Mutating a nanobody against a DUF4274 domain-containing protein

The target is a DUF4274 domain-containing protein from the PVC group: MLLGFGWCHLRSSREAIRVAKLSDIDQIEAEIDAADQKLWNEFRTSMEVSAESFIQWQLCESLNNENGLLTWCVSRNHRTSAVWEMLDWIVTHGPGSYGLFYCHDDEDARESTISGHHPPKDYDNVFRVHRLLHGELTELDDPFFGLVQGNIDPVHPYDRDDEE

The starting nanobody, numbered sequentially rather than by an antibody scheme: QVQLQESGGGLVQAGGSLRLSCAASGTTAGLGTAGWYRQAPGKERELVASINRNGVPFYADSVKGRFTISRDNAKNTVYLQMNSLKPEDTAVYYCAVNFLDEGEKITIKRYWGQGTQVTVSS

In silico complex, binder last:
Amino acid sequence: MLLGFGWCHLRSSREAIRVAKLSDIDQIEAEIDAADQKLWNEFRTSMEVSAESFIQWQLCESLNNENGLLTWCVSRNHRTSAVWEMLDWIVTHGPGSYGLFYCHDDEDARESTISGHHPPKDYDNVFRVHRLLHGELTELDDPFFGLVQGNIDPVHPYDRDDEE
Amino acid sequence: QVQLQESGGGLVQAGGSLRLSCAASGTTAGLGTAGWYRQAPGKERELVASINRNGVPFYADSVKGRFTISRDNAKNTVYLQMNSLKPEDTAVYYCAVNFLDEGEKITIKRYWGQGTQVTVSS
Repeated sequence: MLLGFGWCHLRSSREAIRVAKLSDIDQIEAEIDAADQKLWNEFRTSMEVSAESFIQWQLCESLNNENGLLTWCVSRNHRTSAVWEMLDWIVTHGPGSYGLFYCHDDEDARESTISGHHPPKDYDNVFRVHRLLHGELTELDDPFFGLVQGNIDPVHPYDRDDEE
Repeated sequence: QVQLQESGGGLVQAGGSLRLSCAASGTTAGLGTAGWYRQAPGKERELVASINRNGVPFYADSVKGRFTISRDNAKNTVYLQMNSLKPEDTAVYYCAVNFLDEGEKITIKRYWGQGTQVTVSS
């Protein structure tokens, strides 16, 4: 099961602002606004062409300059690549985007490789946070919920060590 | 260290063709979406074409039908075949590649090439 929710402010690059002179800023901001609108249209097209996406998503646009809030959720019996392909697209086409994807994947067989650390990470029993920022997606530890079984929920009898 | 090696730029007459190559090295991470960007003097860098790891391409309207992006995952190399070149295509072309690390952590990080000049004379 892959269960998750994410949001991001879908945005083109803001690099031109960092290096801008004050005399050019009005033109630069207009070009950025146009680039953002083009990006939002391209995103809608990319998701439609991907066809049978299992991602429920919404791109909220408004008449204000704070347009382009993307939200999505994933609720699947098994792992899917669709959400990672969407995020890869955003990293490529919307490098000014920032946001978070919060998910639990009970098919995540990864183990901690850090010897001597306890408890070992059990990736199928924790939420993971994926931060979109500066054209990168970075996986982080969840600071909020801890173990799915053993903190959010009791340990199920099938998964319990009978020697407890 | 990820390194991108670009090649294939140069001077060509209008109506001609060039093939750009971008080879990635220095990592065991899988290639995600790769693309070509261009920047003419005094203009913003723009996406020309991209291709995801499943081989699905995207093209800017200005190059659609004339340019073809492709990838060879065994060689970690991305190609841009540019046909029917116009003087408006004159720019520095940059390769950009996302690396996806599905090992210990899922990350997507973009790397840029140094750029290669393409000049199309009339």

Every structure and binding outcome here comes from computation, and none from experimental measurement.

1. We begin with N98→I and I108→Y in the nanobody's CDR3. N98 hydrogen-bonds to target D88 and T92, while I108 nestles among target L87, D88, V91 and L137 and pairs backbones with L137. The variant is predicted to diminish binding sharply, and no reliable pose emerges. Isoleucine cannot make the side-chain hydrogen bonds and tyrosine may be too large, but we cannot divide the blame.

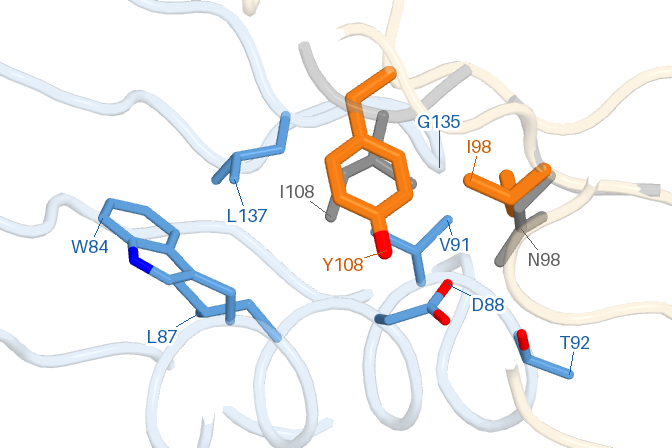
N98→I and I108→Y are overlaid on the baseline pose near target D88, T92 and L137, with old side chains gray, new ones orange and target residues blue. Here and below, any dashes link polar atoms that lie close in one sampled model; the text follows the consensus of the predictions, so the two can differ.

2. Next is I106→P in CDR3. The isoleucine rests against target W84 and H130, and its backbone hydrogen-bonds to E139 on a target strand. This mutation is predicted to diminish binding. Proline keeps only the W84 contact, and nanobody I108 also loses touch with target V91. Lacking a backbone NH, proline probably disrupts the pairing with the strand.

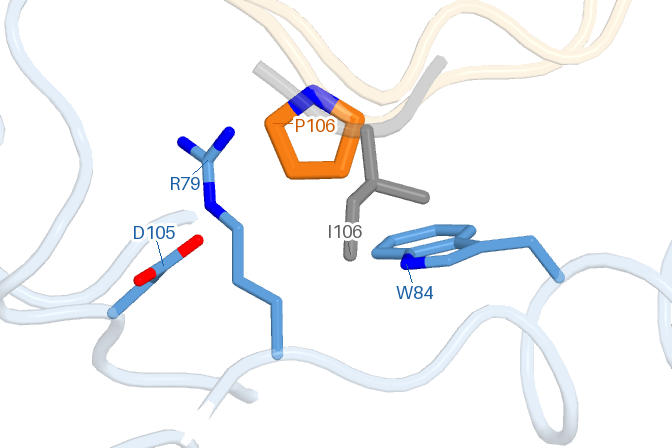
I106→P is shown near target R79, W84 and D105, with the old nanobody overlaid on the new pose.

3. Now take K105→W with I108→R, both in CDR3. K105 only grazes target R110 and E139, whereas I108 sits against the largely nonpolar patch around target V91 and L137. Together they are predicted to diminish binding greatly, leaving no trustworthy pose. Burying a charge in that patch is a plausible cause, though the tryptophan may contribute.

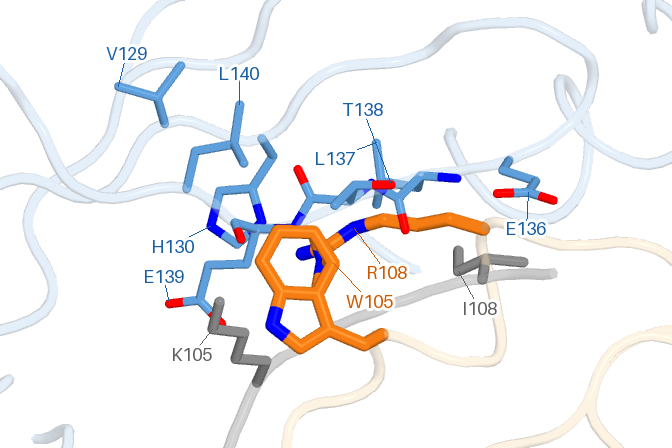
K105→W and I108→R are overlaid on the baseline pose beside target H130 and E136 through L140.

4. K105→R changes that same lysine, with its light touch on target R110 and E139. Arginine is predicted to boost binding, and this becomes the baseline. It forms a salt bridge with target D141 and a hydrogen bond to the E139 backbone, while nanobody I106 gains contact with target R110 and E139. The broad guanidinium group seems to reach partners that lysine misses, outweighing the nearby positive charge of target R128.

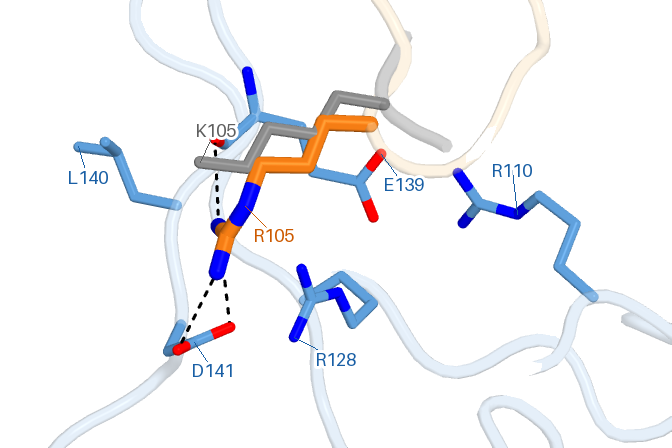
K105→R is shown with target R110, R128, E139 and D141.

5. In CDR2 we have N52→T and N54→S. N52 has no lasting target contact, and N54 only brushes target E85 in the current baseline. The pair is predicted to boost binding substantially, so both are carried forward. Yet neither new residue holds a steady contact. The contacts do not explain this gain, and we cannot credit either mutation alone.

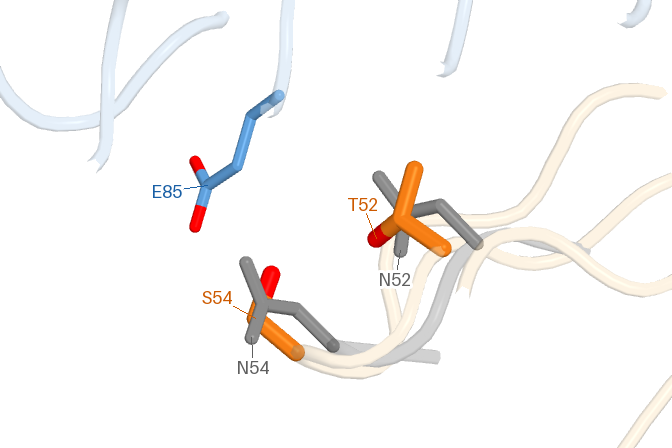
N52→T and N54→S are shown near target E85.

6. Back in CDR3, R105→Y comes with K109→L. R105 bonds to target D141 and E139, and K109 lies against target E136. We find that the variant is predicted to diminish binding. Tyrosine hydrogen-bonds to target K121 and D141 but cannot form the salt bridge, and leucine loses E136. Removing two positive charges beside acidic residues is the likely cost.

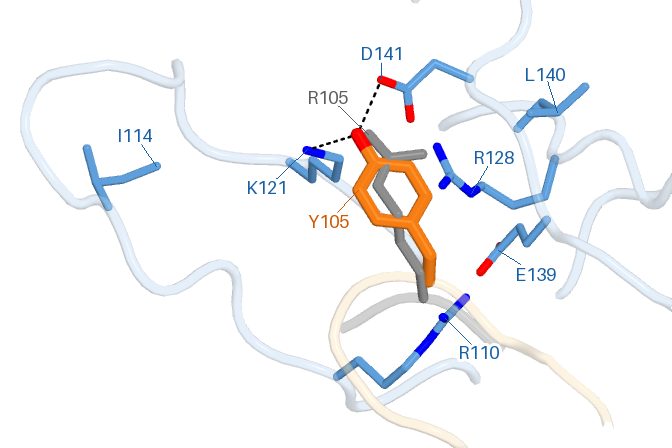
R105→Y is shown among target K121, R128, E139 and D141.

7. Consider S50→Q in CDR2 with E104→H in CDR3. S50 hydrogen-bonds to target H93. E104 lies along the target's S112–I114 loop and bonds to T113 and Y123. This combination is predicted to diminish binding markedly. Glutamine still bonds to H93, but nanobody F58 loses target E42 and H93, and nanobody D61 loses its salt bridge to target K38. Histidine bonds to target R110, E111 and Y123, giving up S112–I114. Crowding at 50 and a looser grip on the loop could both matter.

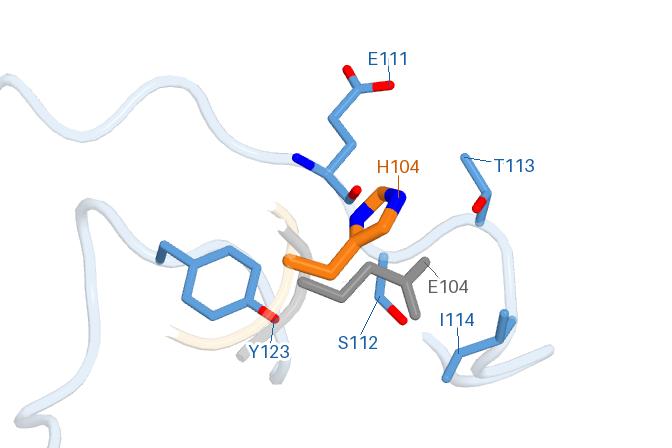
E104→H is shown beside target E111 through I114 and Y123.

8. T107→F replaces a CDR3 threonine that leans on target T138. On its own, it is predicted to diminish binding. The phenylalanine loses T138 and merely skims target L137. A small, β-branched residue probably suits this strand-like stretch better than a ring with little to rest on.

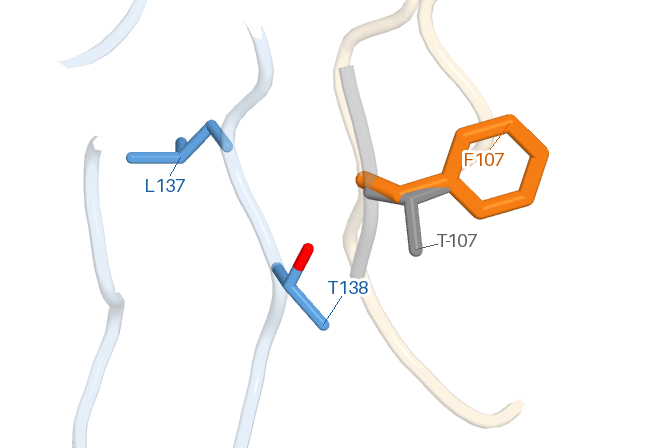
T107→F is shown with target L137 and T138.

9. In CDR1 we turn to T33→H. The threonine hydrogen-bonds to target D88 through both backbone and side chain, and touches target T92. Histidine is predicted to diminish binding severely. The backbone bond and T92 contact survive, and the ring reaches target W89, but the side-chain bond to D88 is gone. That suggests a short hydroxyl group is worth more here than added bulk.

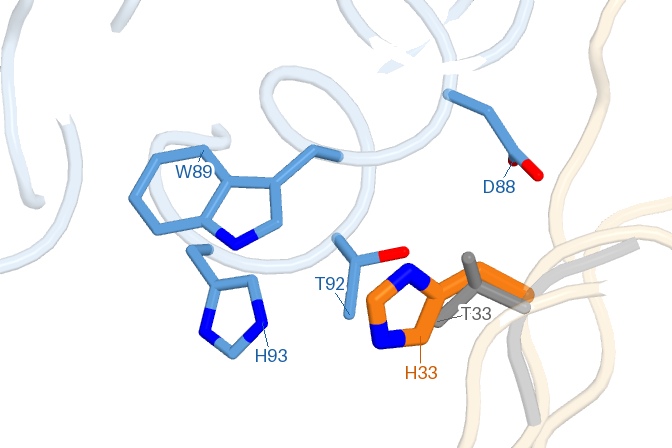
T33→H is shown with target D88, W89, T92 and H93.

10. G32→R in CDR1 arrives with F58→W in CDR2. G32 hardly meets target D88, and F58 lies against target E42 and H93. The two are predicted to boost binding, and both enter the baseline. Arginine now rests on D88, without a salt bridge. Tryptophan keeps both contacts and adds a hydrogen bond to E42, presumably through the ring NH that phenylalanine lacks. Either mutation could supply the gain.

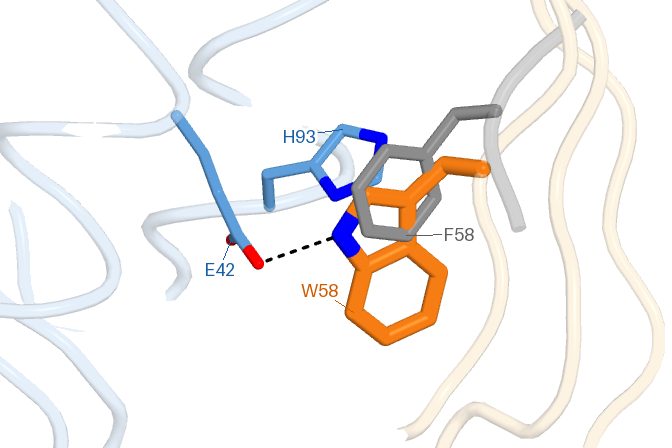
F58→W is shown with target E42 and H93.

11. R32→K exchanges the CDR1 arginine lying on target D88 for the other long, positive residue. Predicted binding is essentially unchanged, and the baseline keeps arginine. Lysine rests on D88 too, so this contact apparently does not need a guanidinium group.

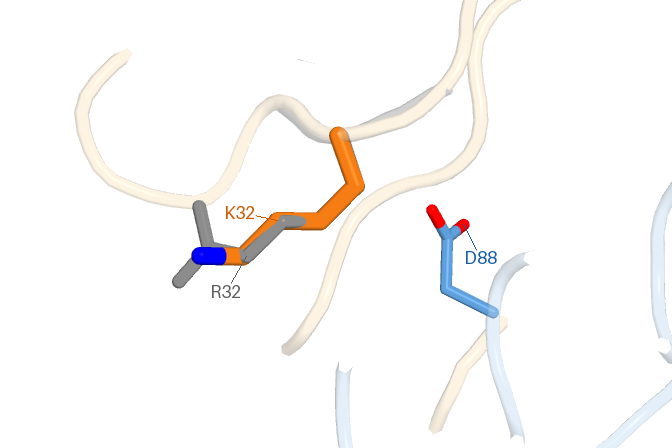
R32→K is shown with target D88.

12. Here V56→P in CDR2 accompanies I108→L in CDR3. V56 just reaches target V49, while I108 contacts target L87, D88, V91 and L137. The variant is predicted to leave binding about where it was, so the baseline stays. Proline makes no lasting contact. Leucine loses L87 but retains the rest, including the backbone pairing with L137. An aliphatic side chain of similar size seems to be tolerated at 108.

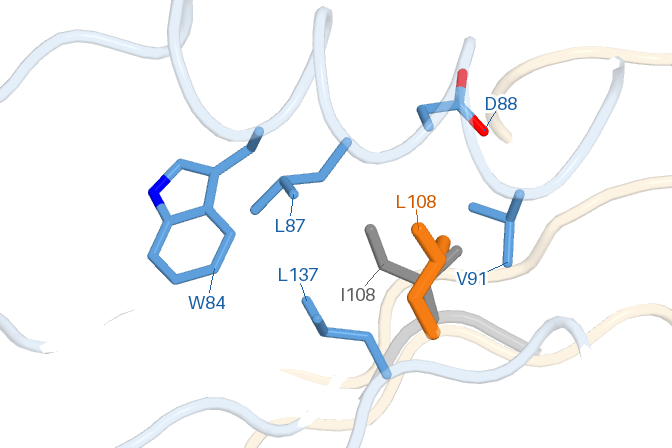
I108→L is shown among target L87, D88, V91 and L137.

13. R32→G and E104→G remove two side chains, one on target D88 and one along the target's S112–I114 loop. Their removal is predicted to diminish binding. G32 only grazes D88, and G104 has no steady contact. Nearby, nanobody G103 loses its bond to target R110, and R105 its salt bridge to target D141. A more flexible CDR3 may explain this, although the mutation at 32 could share the cost.

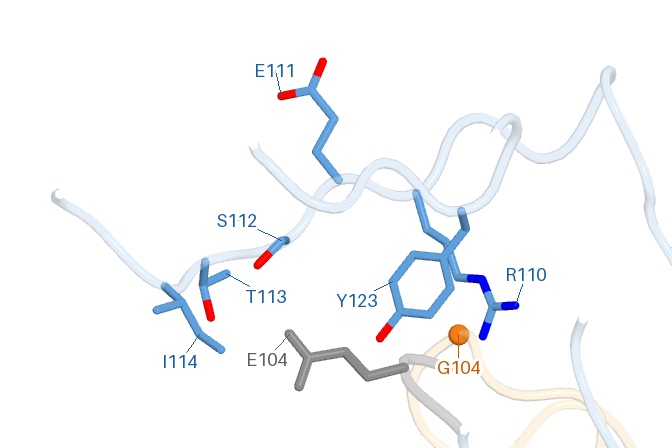
E104→G is shown beside target R110 through I114 and Y123.

14. Now we pair T33→N in CDR1 with S50→A in CDR2. Their hydroxyls bond to target D88 and H93, respectively. The pair is predicted to diminish binding steeply, with no dependable pose to inspect. Losing both hydroxyls may release this helical face of the target. That agrees with variant 9, though neither mutation is isolated here.

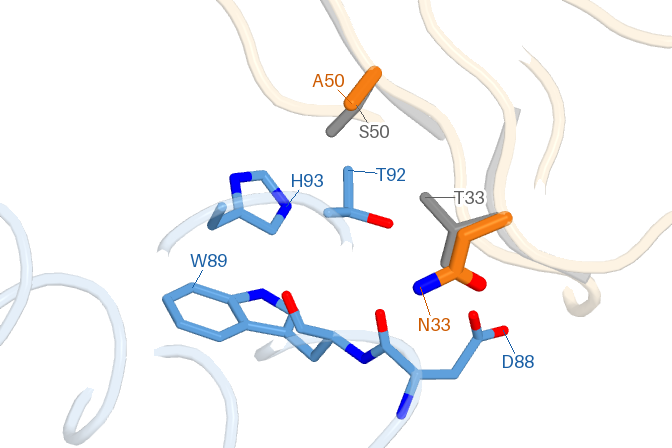
T33→N and S50→A are shown with target D88, W89, T92 and H93.

15. R32→T in CDR1 comes with T52→I in CDR2. R32 rests on target D88, and T52 has no regular partner. Compared with the baseline, this variant is predicted to diminish binding. T32 gains a hydrogen bond to D88, and I52 brushes target W89. However, nanobody N98 loses its bond to the D88 backbone, and T107 and I108 lose target T138 and L87. A small shift in seating may outweigh the new bond.

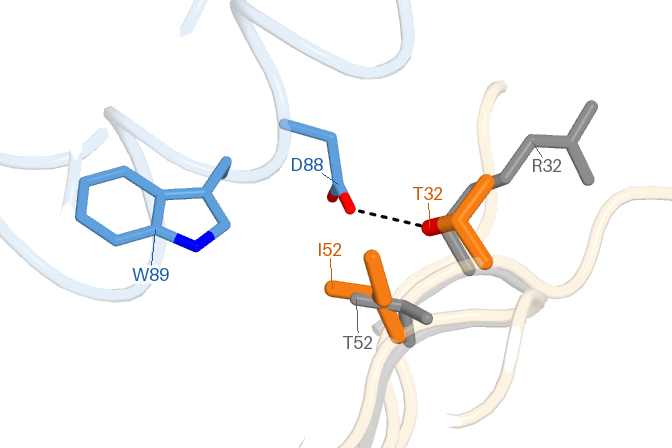
R32→T and T52→I are shown with target D88 and W89.

16. E104→G and I106→P both fall in CDR3. E104 holds the target's S112–I114 loop and Y123, while I106 touches target W84, R110 and H130 and pairs backbones with E139. Together they are predicted to diminish binding drastically, and no credible pose remains. Each appeared in an earlier unfavorable variant, and combining them probably frees CDR3 from loop and strand at once.

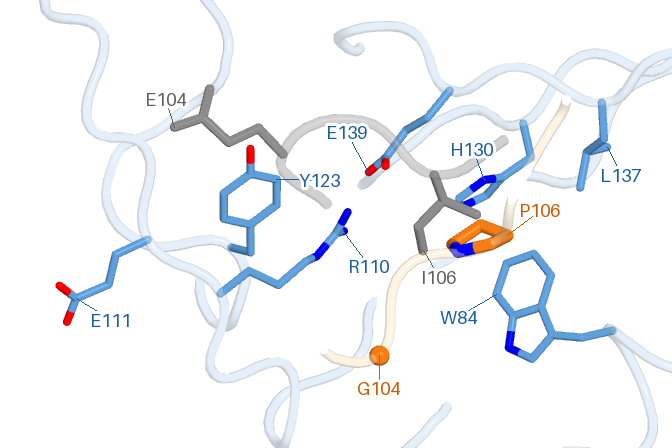
E104→G and I106→P are overlaid on the baseline pose near target W84, R110, Y123, H130 and E139.

The best design overall is variant 10, which carries G32→R, N52→T, N54→S, F58→W and K105→R and is predicted to bind far better than the starting nanobody.

Its sequence is: QVQLQESGGGLVQAGGSLRLSCAASGTTAGLRTAGWYRQAPGKERELVASITRSGVPWYADSVKGRFTISRDNAKNTVYLQMNSLKPEDTAVYYCAVNFLDEGERITIKRYWGQGTQVTVSS

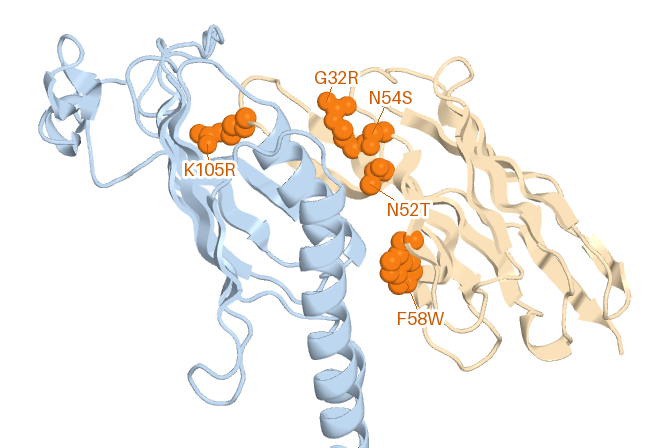
The whole final complex shows the target in pale blue and the nanobody in pale orange, with side chains that differ from the start as orange spheres.

So what does this target want? On its helical face, the predictions favor compact polar residues: nanobody T33 and N98 for target D88 and T92, and nanobody S50 for target H93. The favored design also has tryptophan at 58 against target E42, either arginine or lysine at 32, and threonine and serine at 52 and 54, although these choices came through paired mutations.

Along the target's L137–E139 strand, the predictions favor a CDR3 that pairs backbone to backbone, with isoleucine at 106, a small threonine at 107, and isoleucine or leucine at 108. Beside that stretch, they favor nanobody E104 for the target's T113 loop and R105 for target D141.

They argue most clearly against histidine at 33, proline at 106 and phenylalanine at 107. With less certainty, since other mutations came along, they also disfavor a bulky or charged residue at 108, glycine at 104, and the loss of the short polar side chains at 50 and 98.